# Antibody Fv design against a putative transcriptional regulator from Treponema

Target sequence: MDEKNKPVINLEATAANIKDFRLRKGYSVRDLQKIFGFSSVEAIYGWEKGKYLPSIDNLIILASIYGVSVDDIIIKG

Starting Fv, with heavy chain (HC) and light chain (LC) each numbered sequentially: VH: EVQLVQSGGDLVQPGGSLRLSCAVSGFTLSKYEMTWVRQAPGRGLEWVSLILSSGSRMYADSVKGRFTISRDNSKNTLYLQMNSLRVEDTAVYYCARAELIEDSGDTIEYWGQGTLVTVSS VL: DIQMTQSPSALSASVGDRVTITCQASQDISPYNNWYQQKPGKAPKLLIYDASKLETGVPSRFSGGGSGTDFTFTISSLQPEDIATYYCHQNSRMPWTFGQGTKVELK

The predicted pose of the binder on its target:
Amino acid sequence: MDEKNKPVINLEATAANIKDFRLRKGYSVRDLQKIFGFSSVEAIYGWEKGKYLPSIDNLIILASIYGVSVDDIIIKG
Amino acid sequence: EVQLVQSGGDLVQPGGSLRLSCAVSGFTLSKYEMTWVRQAPGRGLEWVSLILSSGSRMYADSVKGRFTISRDNSKNTLYLQMNSLRVEDTAVYYCARAELIEDSGDTIEYWGQGTLVTVSS
Amino acid sequence: DIQMTQSPSALSASVGDRVTITCQASQDISPYNNWYQQKPGKAPKLLIYDASKLETGVPSRFSGGGSGTDFTFTISSLQPEDIATYYCHQNSRMPWTFGQGTKVELK
């Protein structure tokens, strides 16, 4: 692997992308809460504000909900 | 401290074009979601367009393909380019800051003063 | 698109009266209902967000409530400076939509 090609996740851009997909698909944050079975909306706001990434398991679920790949959600750089 | 100062309203003919400007101060434009909302004379409010902090853009169906939201971060200025204007686009146009607030969806907390666009033949 | 229907479209009340405005959404938006005040010639001002939360600097005589598709906005004791048009709003789903407005006038 070339040092120049070492991938780094852009947390802020990924968070914005997660929100963009949700808005375009017409989901409310509460819709996602129900699908994931979370007791509150806190985790989803955390993802969309860039406080932290979703877990790998939750990224897979998001990709399925949005009809895209995990790579489409994650922004590098 | 937060201010949104609008300009660019005018009287134009159908099919014409116009660019609205919204100069902001008291915050960094690129860190917030920005939106345009319009109000036809004697009518209610209608959402027009949104630009996310990422630069991703969204439009109401009534303006999609004709209007373009953009920003110039070096000038702290938001724009709405309006092409192929129609009589039904006549309205006061407001720029506003929309921000995802914790435990909330996007709210529209800070508004510009509004600028009148009149489309008349 | 989610339709927001306000009632009444206009009302007259005296200073000190309790004023209640209702808003019905065409589908569940809970809790993503907001209320704006607009005075003639002025931009809208956010008063209530998330159905019941008071925006910073807004007097406590303003309140909101409701869930699902049915929401209410209340002024507990009308003041002269509260004469305005009030709009309900949903930001649950794009496109964001507003009610048609309720004009509040002095009797």

All structures and binding outcomes here are computed, and none comes from an experiment.

## 1. HC Ser56→Thr and HC Arg57→Gly

Predicted affinity is essentially unchanged. In CDR-H2, Thr56 keeps serine's hydrogen bond to target Asp20 and rests against that residue, but loses the bond to target Arg24. Gly57 gives up a backbone hydrogen bond to Arg24, suggesting that these bonds are dispensable. The starting Fv remains the working design.

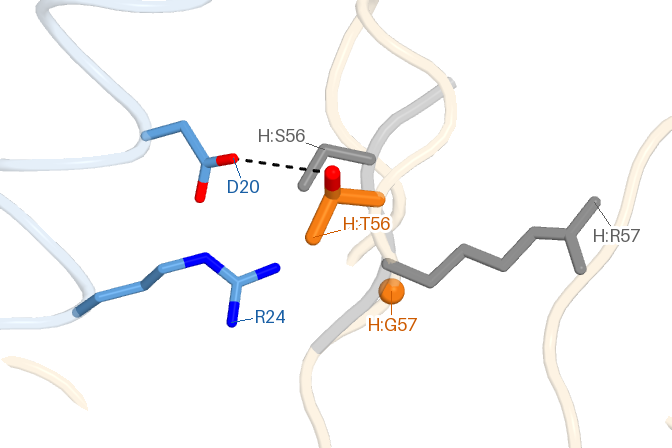
HC Ser56→Thr and Arg57→Gly beside target Asp20 and Arg24, with old side chains gray, new ones orange and target residues blue. Here and below, any dashes link polar atoms that lie close in one sampled model; some don't hold up in repeat predictions, and the text doesn't count them.

## 2. HC Asp106→Trp and LC Ser92→Met

The pair is predicted to be harmless but no help, and is not kept. In CDR-H3, Trp106 trades a salt bridge with target Lys19 for a faint contact with Leu23. In CDR-L3, Met92 forms backbone hydrogen bonds with target Ser28 and lies against Asp31, where serine only grazed the surface. The pose shifts, and HC Glu33 also loses its bridge to Lys19. Gains and losses may cancel.

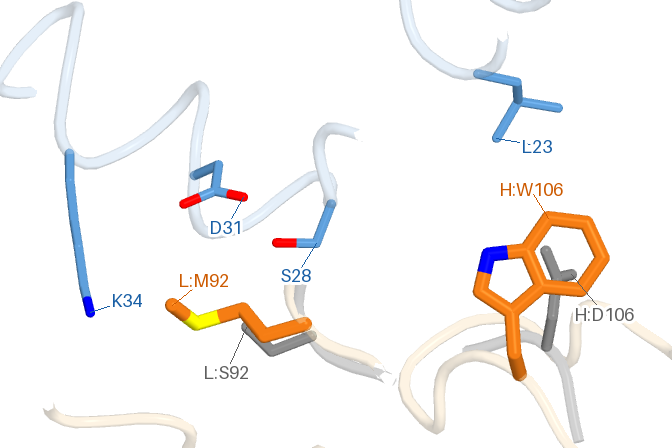
LC Ser92→Met and HC Asp106→Trp near target Leu23, Ser28 and Asp31, with the old binder laid onto the new pose.

## 3. HC Ser56→Phe and HC Leu100→Ile

Predicted affinity holds level, so the working design stays. Phe56 replaces hydrogen bonds to target Asp20 and Arg24 with packing against both and Leu23. In CDR-H3, Ile100 meets target Tyr45 and Lys49 just as leucine does. Position 56 appears to accept either polar or aromatic contact.

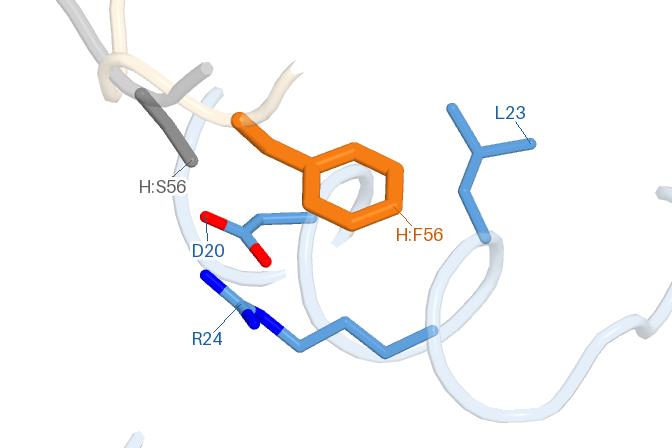
HC Ser56→Phe beside target Asp20, Leu23 and Arg24.

## 4. HC Ser53→Leu and HC Ile101→Gly

Predicted affinity rises sharply, and this becomes the working design. Leu53 in CDR-H2 brushes target Ala16, where serine had no lasting contact. Position 101 in CDR-H3 only grazes target Lys49, before and after. The clearer change is at HC Ser54, which now nestles against Ala16 and Asp20 and hydrogen-bonds to Asp20. The loops may seat better against the target, but neither mutation can be credited separately.

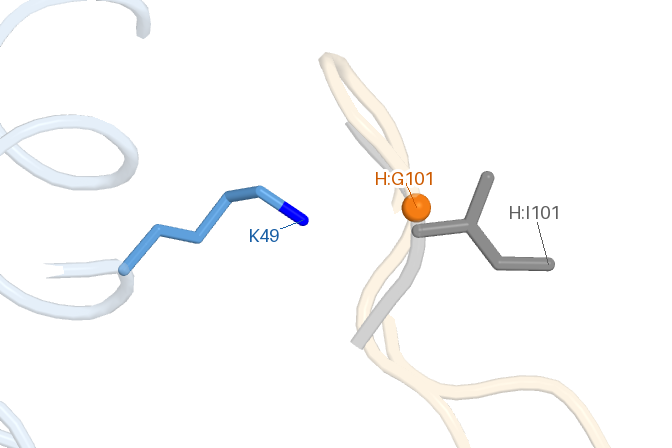
HC Ile101→Gly beside target Lys49.

## 5. HC Gly105→Pro

This mutation is predicted to be neutral and is left behind. Proline, which has no backbone NH, replaces glycine's backbone hydrogen bond to target Tyr45 with packing against it. Neighbouring HC Ser104 loses its bond to Tyr45 too. The ring contact may compensate at this part of CDR-H3.

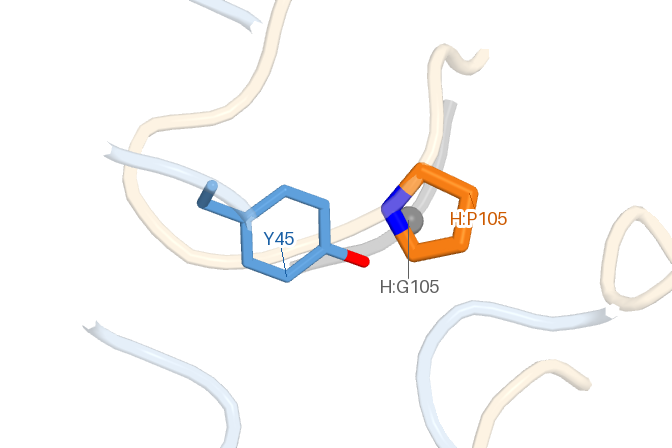
HC Gly105→Pro beside target Tyr45.

## 6. HC Asp106→Glu

Predicted affinity hardly moves, and Asp106 stays. The longer acid preserves the salt bridge to target Lys19, whose flexible side chain can probably meet either length. HC Ser104 loses its backbone bond to target Tyr45 at no evident cost.

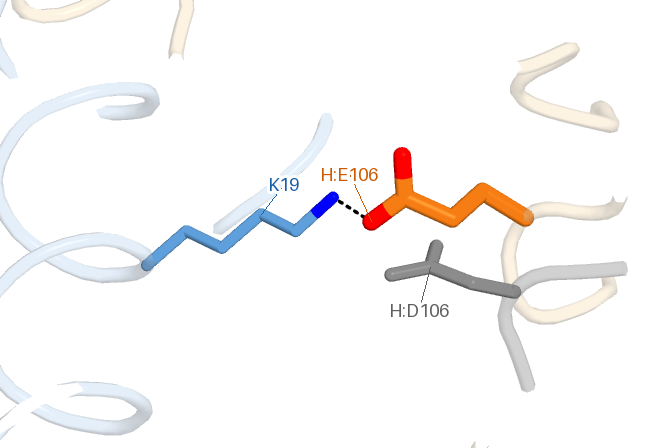
HC Asp106→Glu beside target Lys19.

## 7. HC Ser54→Trp and LC Pro31→Gln

This design is a poorer predicted binder and is dropped. Trp54 reaches target Asn10, Ala13 and Ala16 but abandons serine's hydrogen bond and packing with Asp20. In CDR-L1, Gln31 turns a marginal contact with target Arg30 into a hydrogen bond. Losing Asp20 may outweigh the new contacts, though the two mutations are not separated here.

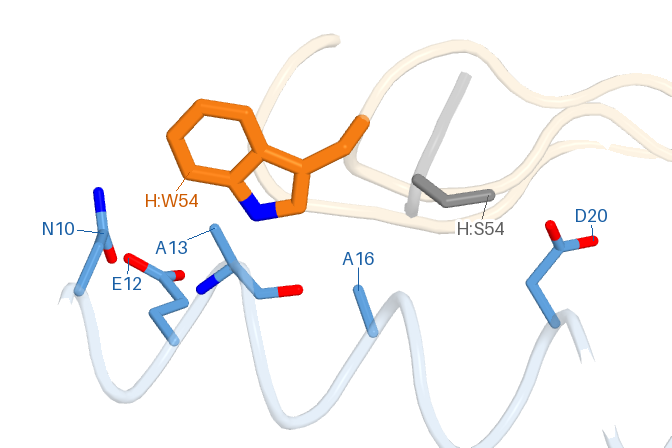
HC Ser54→Trp among target Asn10, Ala13, Ala16 and Asp20.

## 8. HC Met58→Phe

The mutation is predicted to be harmful, so Met58 is retained. Phenylalanine keeps methionine's contact with target Leu23 and adds Arg24, but LC Met94 loses its own contact with Leu23. A rigid ring in CDR-H2 may disturb a hydrophobic cluster that flexible methionine lets both chains share.

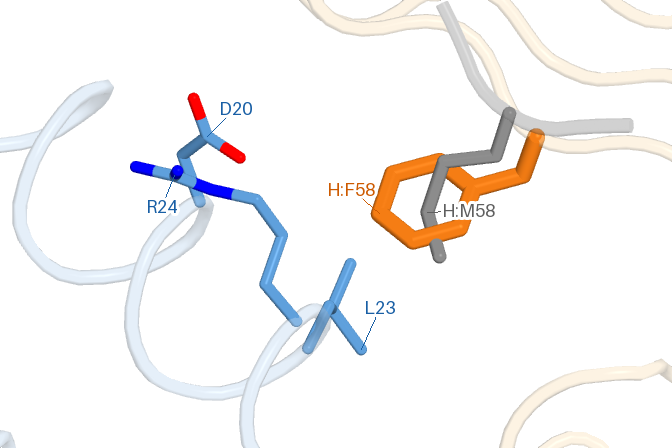
HC Met58→Phe beside target Asp20, Leu23 and Arg24.

## 9. LC Ser30→Gln and LC Arg93→Pro

Predicted affinity falls steeply, and both mutations are discarded. Arg93 in CDR-L3 forms a salt bridge with target Asp31 and a hydrogen bond to the Gly26 backbone. Proline can make neither and merely skims Gly26, while adjacent LC Met94 loses target Leu23. Gln30 in CDR-L1 spreads serine's faint contact with target Arg30 to nearby residues without gripping any. The disruption of CDR-L3 is the likelier cause.

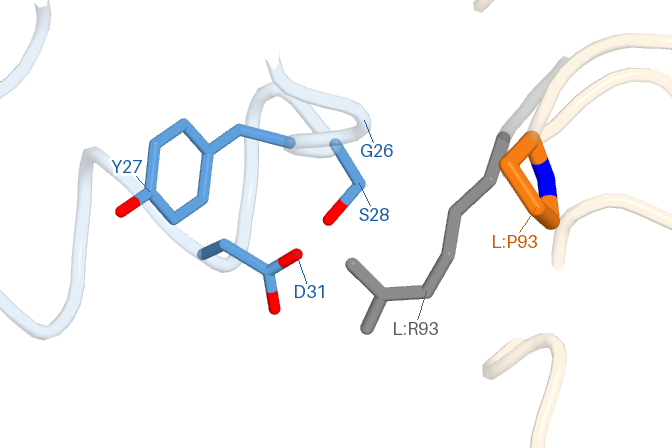
LC Arg93→Pro beside target Gly26, Tyr27, Ser28 and Asp31.

## 10. HC Ser104→Glu

The change is predicted to be harmless, with no gain to carry forward. Serine's backbone hydrogen bond to target Tyr45 gives way to a glancing contact, and the new charge finds no partner. As in designs 5 and 6, this CDR-H3 bond seems expendable.

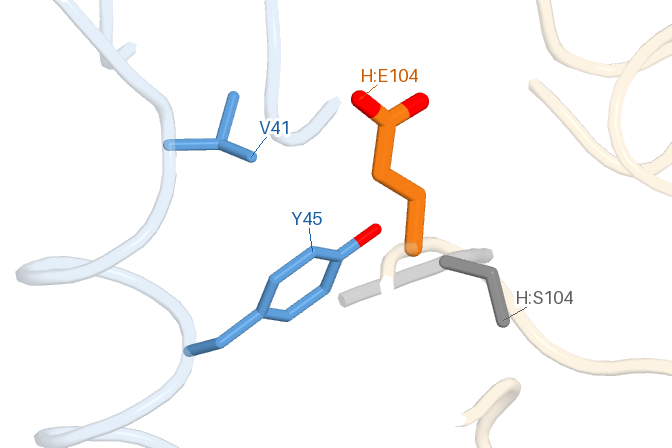
HC Ser104→Glu near target Val41 and Tyr45.

## 11. LC Asn33→Val

The result is a better predicted binder and becomes the working design. Neither side chain at this CDR-L1 position has a lasting target contact. Elsewhere, LC Arg93 settles against target Ser28, and the backbone bond from HC Ser104 moves from target Tyr45 to Lys49. Both shifts also occur in design 8, so they do not explain the gain well. Valine may support the loop from within.

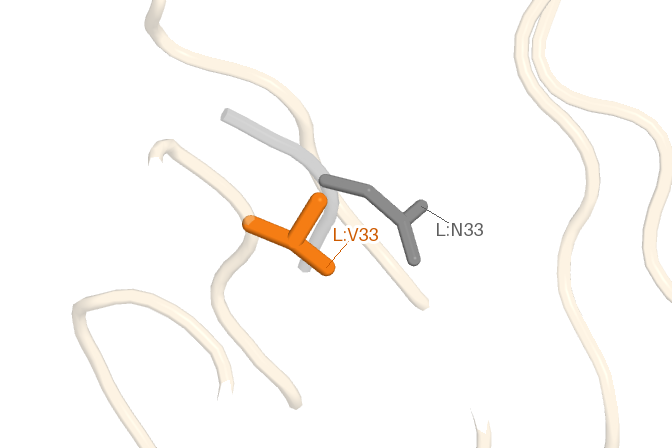
LC Asn33→Val, with no target residue close enough to be drawn.

## 12. HC Lys31→Gln and HC Gly101→Asp

Together these are predicted to be very harmful, and neither is kept. In CDR-H1, Gln31 loses lysine's salt bridge to target Glu12 and makes no replacement contact. Asp101 retains the backbone hydrogen bond that glycine makes to target Lys49 in the working design, but HC Ser104 loses its bond there. The missing charge pair, reduced CDR-H3 flexibility, or both could be responsible.

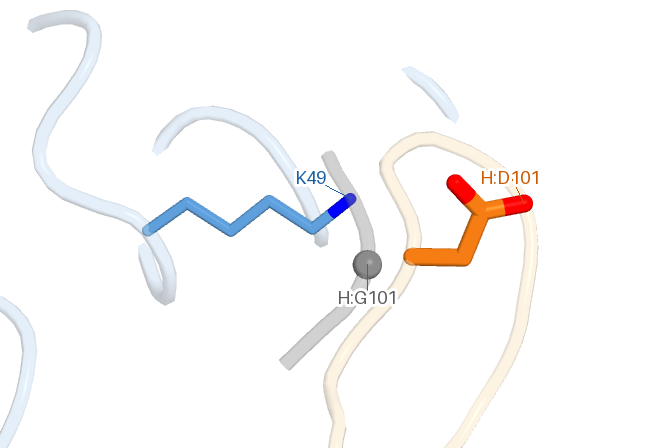
HC Gly101→Asp beside target Lys49.

## 13. HC Leu52→Ala and HC Leu53→Ile

This design is a far poorer predicted binder and is set aside. In the working design, Leu52 lies across target Asp20 and Leu23, while Leu53 just reaches Ala16. The mutant cannot be placed reliably on the target, so its contacts are unknown. Alanine plausibly leaves a gap beside Leu23, and β-branched isoleucine could also alter CDR-H2.

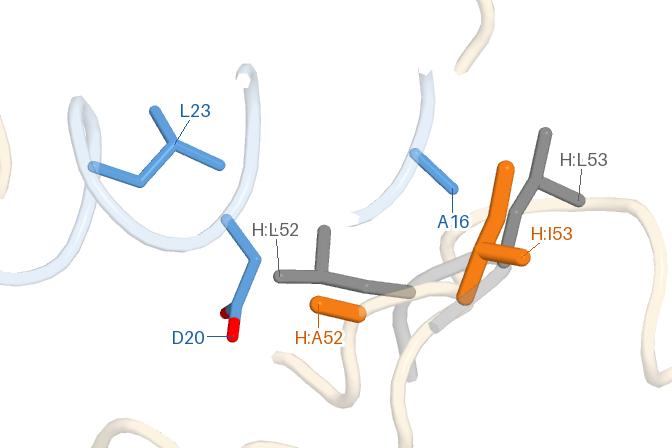
HC Leu52→Ala and Leu53→Ile near target Ala16, Asp20 and Leu23.

## 14. HC Ser54→Leu

Predicted affinity falls, and Ser54 stays. Leucine contacts target Ala16 and Asn17 but gives up both the hydrogen bond and the packing with Asp20. Tryptophan loses the same interactions in design 7, and this single mutation strengthens the inference that a small hydrogen-bond donor suits the position better than hydrophobic bulk.

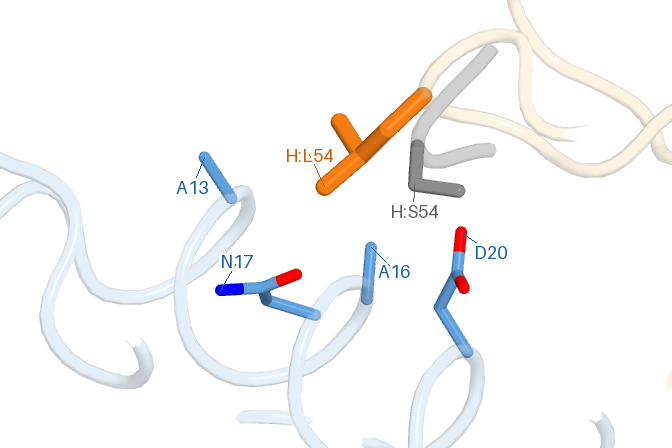
HC Ser54→Leu among target Ala13, Ala16, Asn17 and Asp20.

## 15. HC Leu100→Gln and HC Glu102→Asp

The pair is predicted to be helpful and enters the working design. Leu100 has only faint contacts with target Lys19 and Lys49 by this point. Gln100 hydrogen-bonds to Lys19, forms a backbone bond with Lys49 and lies against it. Shorter Asp102 gives up a salt bridge to target Lys51 and only brushes Tyr45 and Lys49, while HC Gly101 and Ser104 lose their backbone bonds to Lys49. A neutral polar group between two lysines is a plausible source of the gain, although Gln100 is not tested alone.

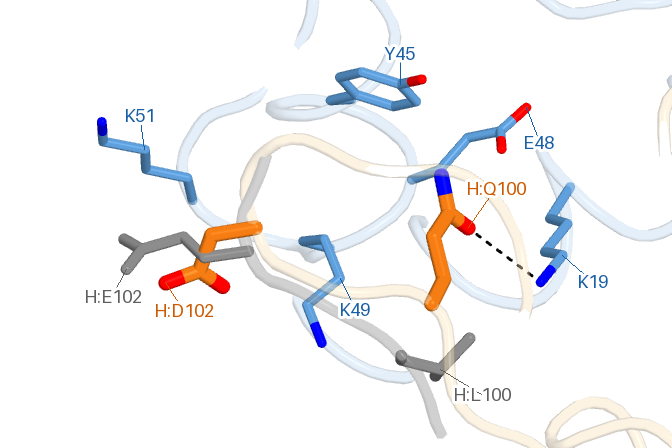
HC Leu100→Gln and Glu102→Asp near target Lys19, Tyr45, Lys49 and Lys51.

## 16. HC Met58→Val and HC Asp106→Ser

Predicted affinity falls a long way, leaving the working design unchanged. Val58 appears too short to maintain methionine's contact with target Leu23. Ser106 reduces the salt bridge with target Lys19 to a slight touch, and HC Gln100 no longer rests against target Lys49. Either mutation could contribute, though design 2 shows that the Asp106 bridge can be lost without a net penalty in a shifted pose.

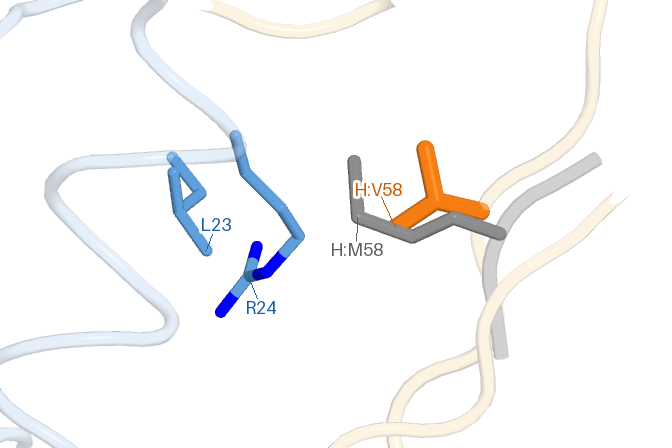
HC Met58→Val beside target Leu23 and Arg24.

## The final design and what the target favors

Design 15 is the best overall and a far better predicted binder than the start, with a confidently modelled interface. It carries HC Ser53→Leu, Leu100→Gln, Ile101→Gly and Glu102→Asp, plus LC Asn33→Val.

Final sequence: VH: EVQLVQSGGDLVQPGGSLRLSCAVSGFTLSKYEMTWVRQAPGRGLEWVSLILLSGSRMYADSVKGRFTISRDNSKNTLYLQMNSLRVEDTAVYYCARAEQGDDSGDTIEYWGQGTLVTVSS VL: DIQMTQSPSALSASVGDRVTITCQASQDISPYVNWYQQKPGKAPKLLIYDASKLETGVPSRFSGGGSGTDFTFTISSLQPEDIATYYCHQNSRMPWTFGQGTKVELK

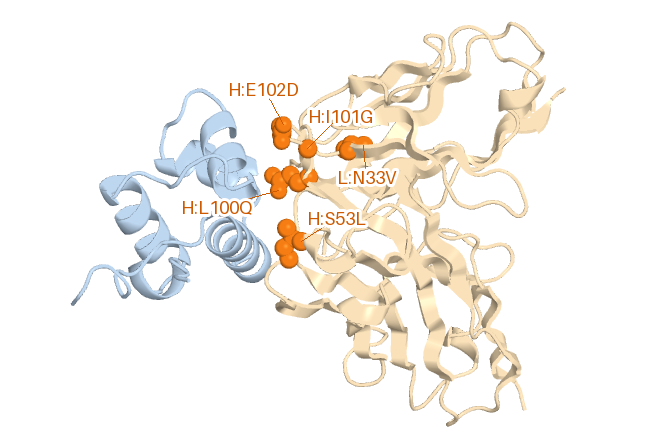
The final complex, with the target pale blue, the binder pale orange and side chains that differ from the start shown as orange spheres.

The predictions favor a hydrophobic cluster around target Leu23, built from HC Leu52, HC Met58 and LC Met94, with small, polar HC Ser54 bonding to nearby target Asp20. Complementary charges surround it: HC Glu33 and Asp106 meet target Lys19, HC Lys31 meets target Glu12, and LC Arg93 meets target Asp31 and the Gly26 backbone. Polar HC Gln100 links target Lys19 and Lys49, and aromatic LC Tyr32 engages target Tyr45. HC Leu53 with Gly101, and LC Val33, are favored despite little direct contact.

HC positions 56, 57, 104 and 105 tolerate the substitutions tried, and either acid serves at 106. The predictions argue against hydrophobic bulk at HC 54 and an aromatic ring at HC 58. On the less certain evidence of paired mutations, they also disfavor shortening HC Leu52 or Met58 and removing the positive charge at HC 31 or LC 93.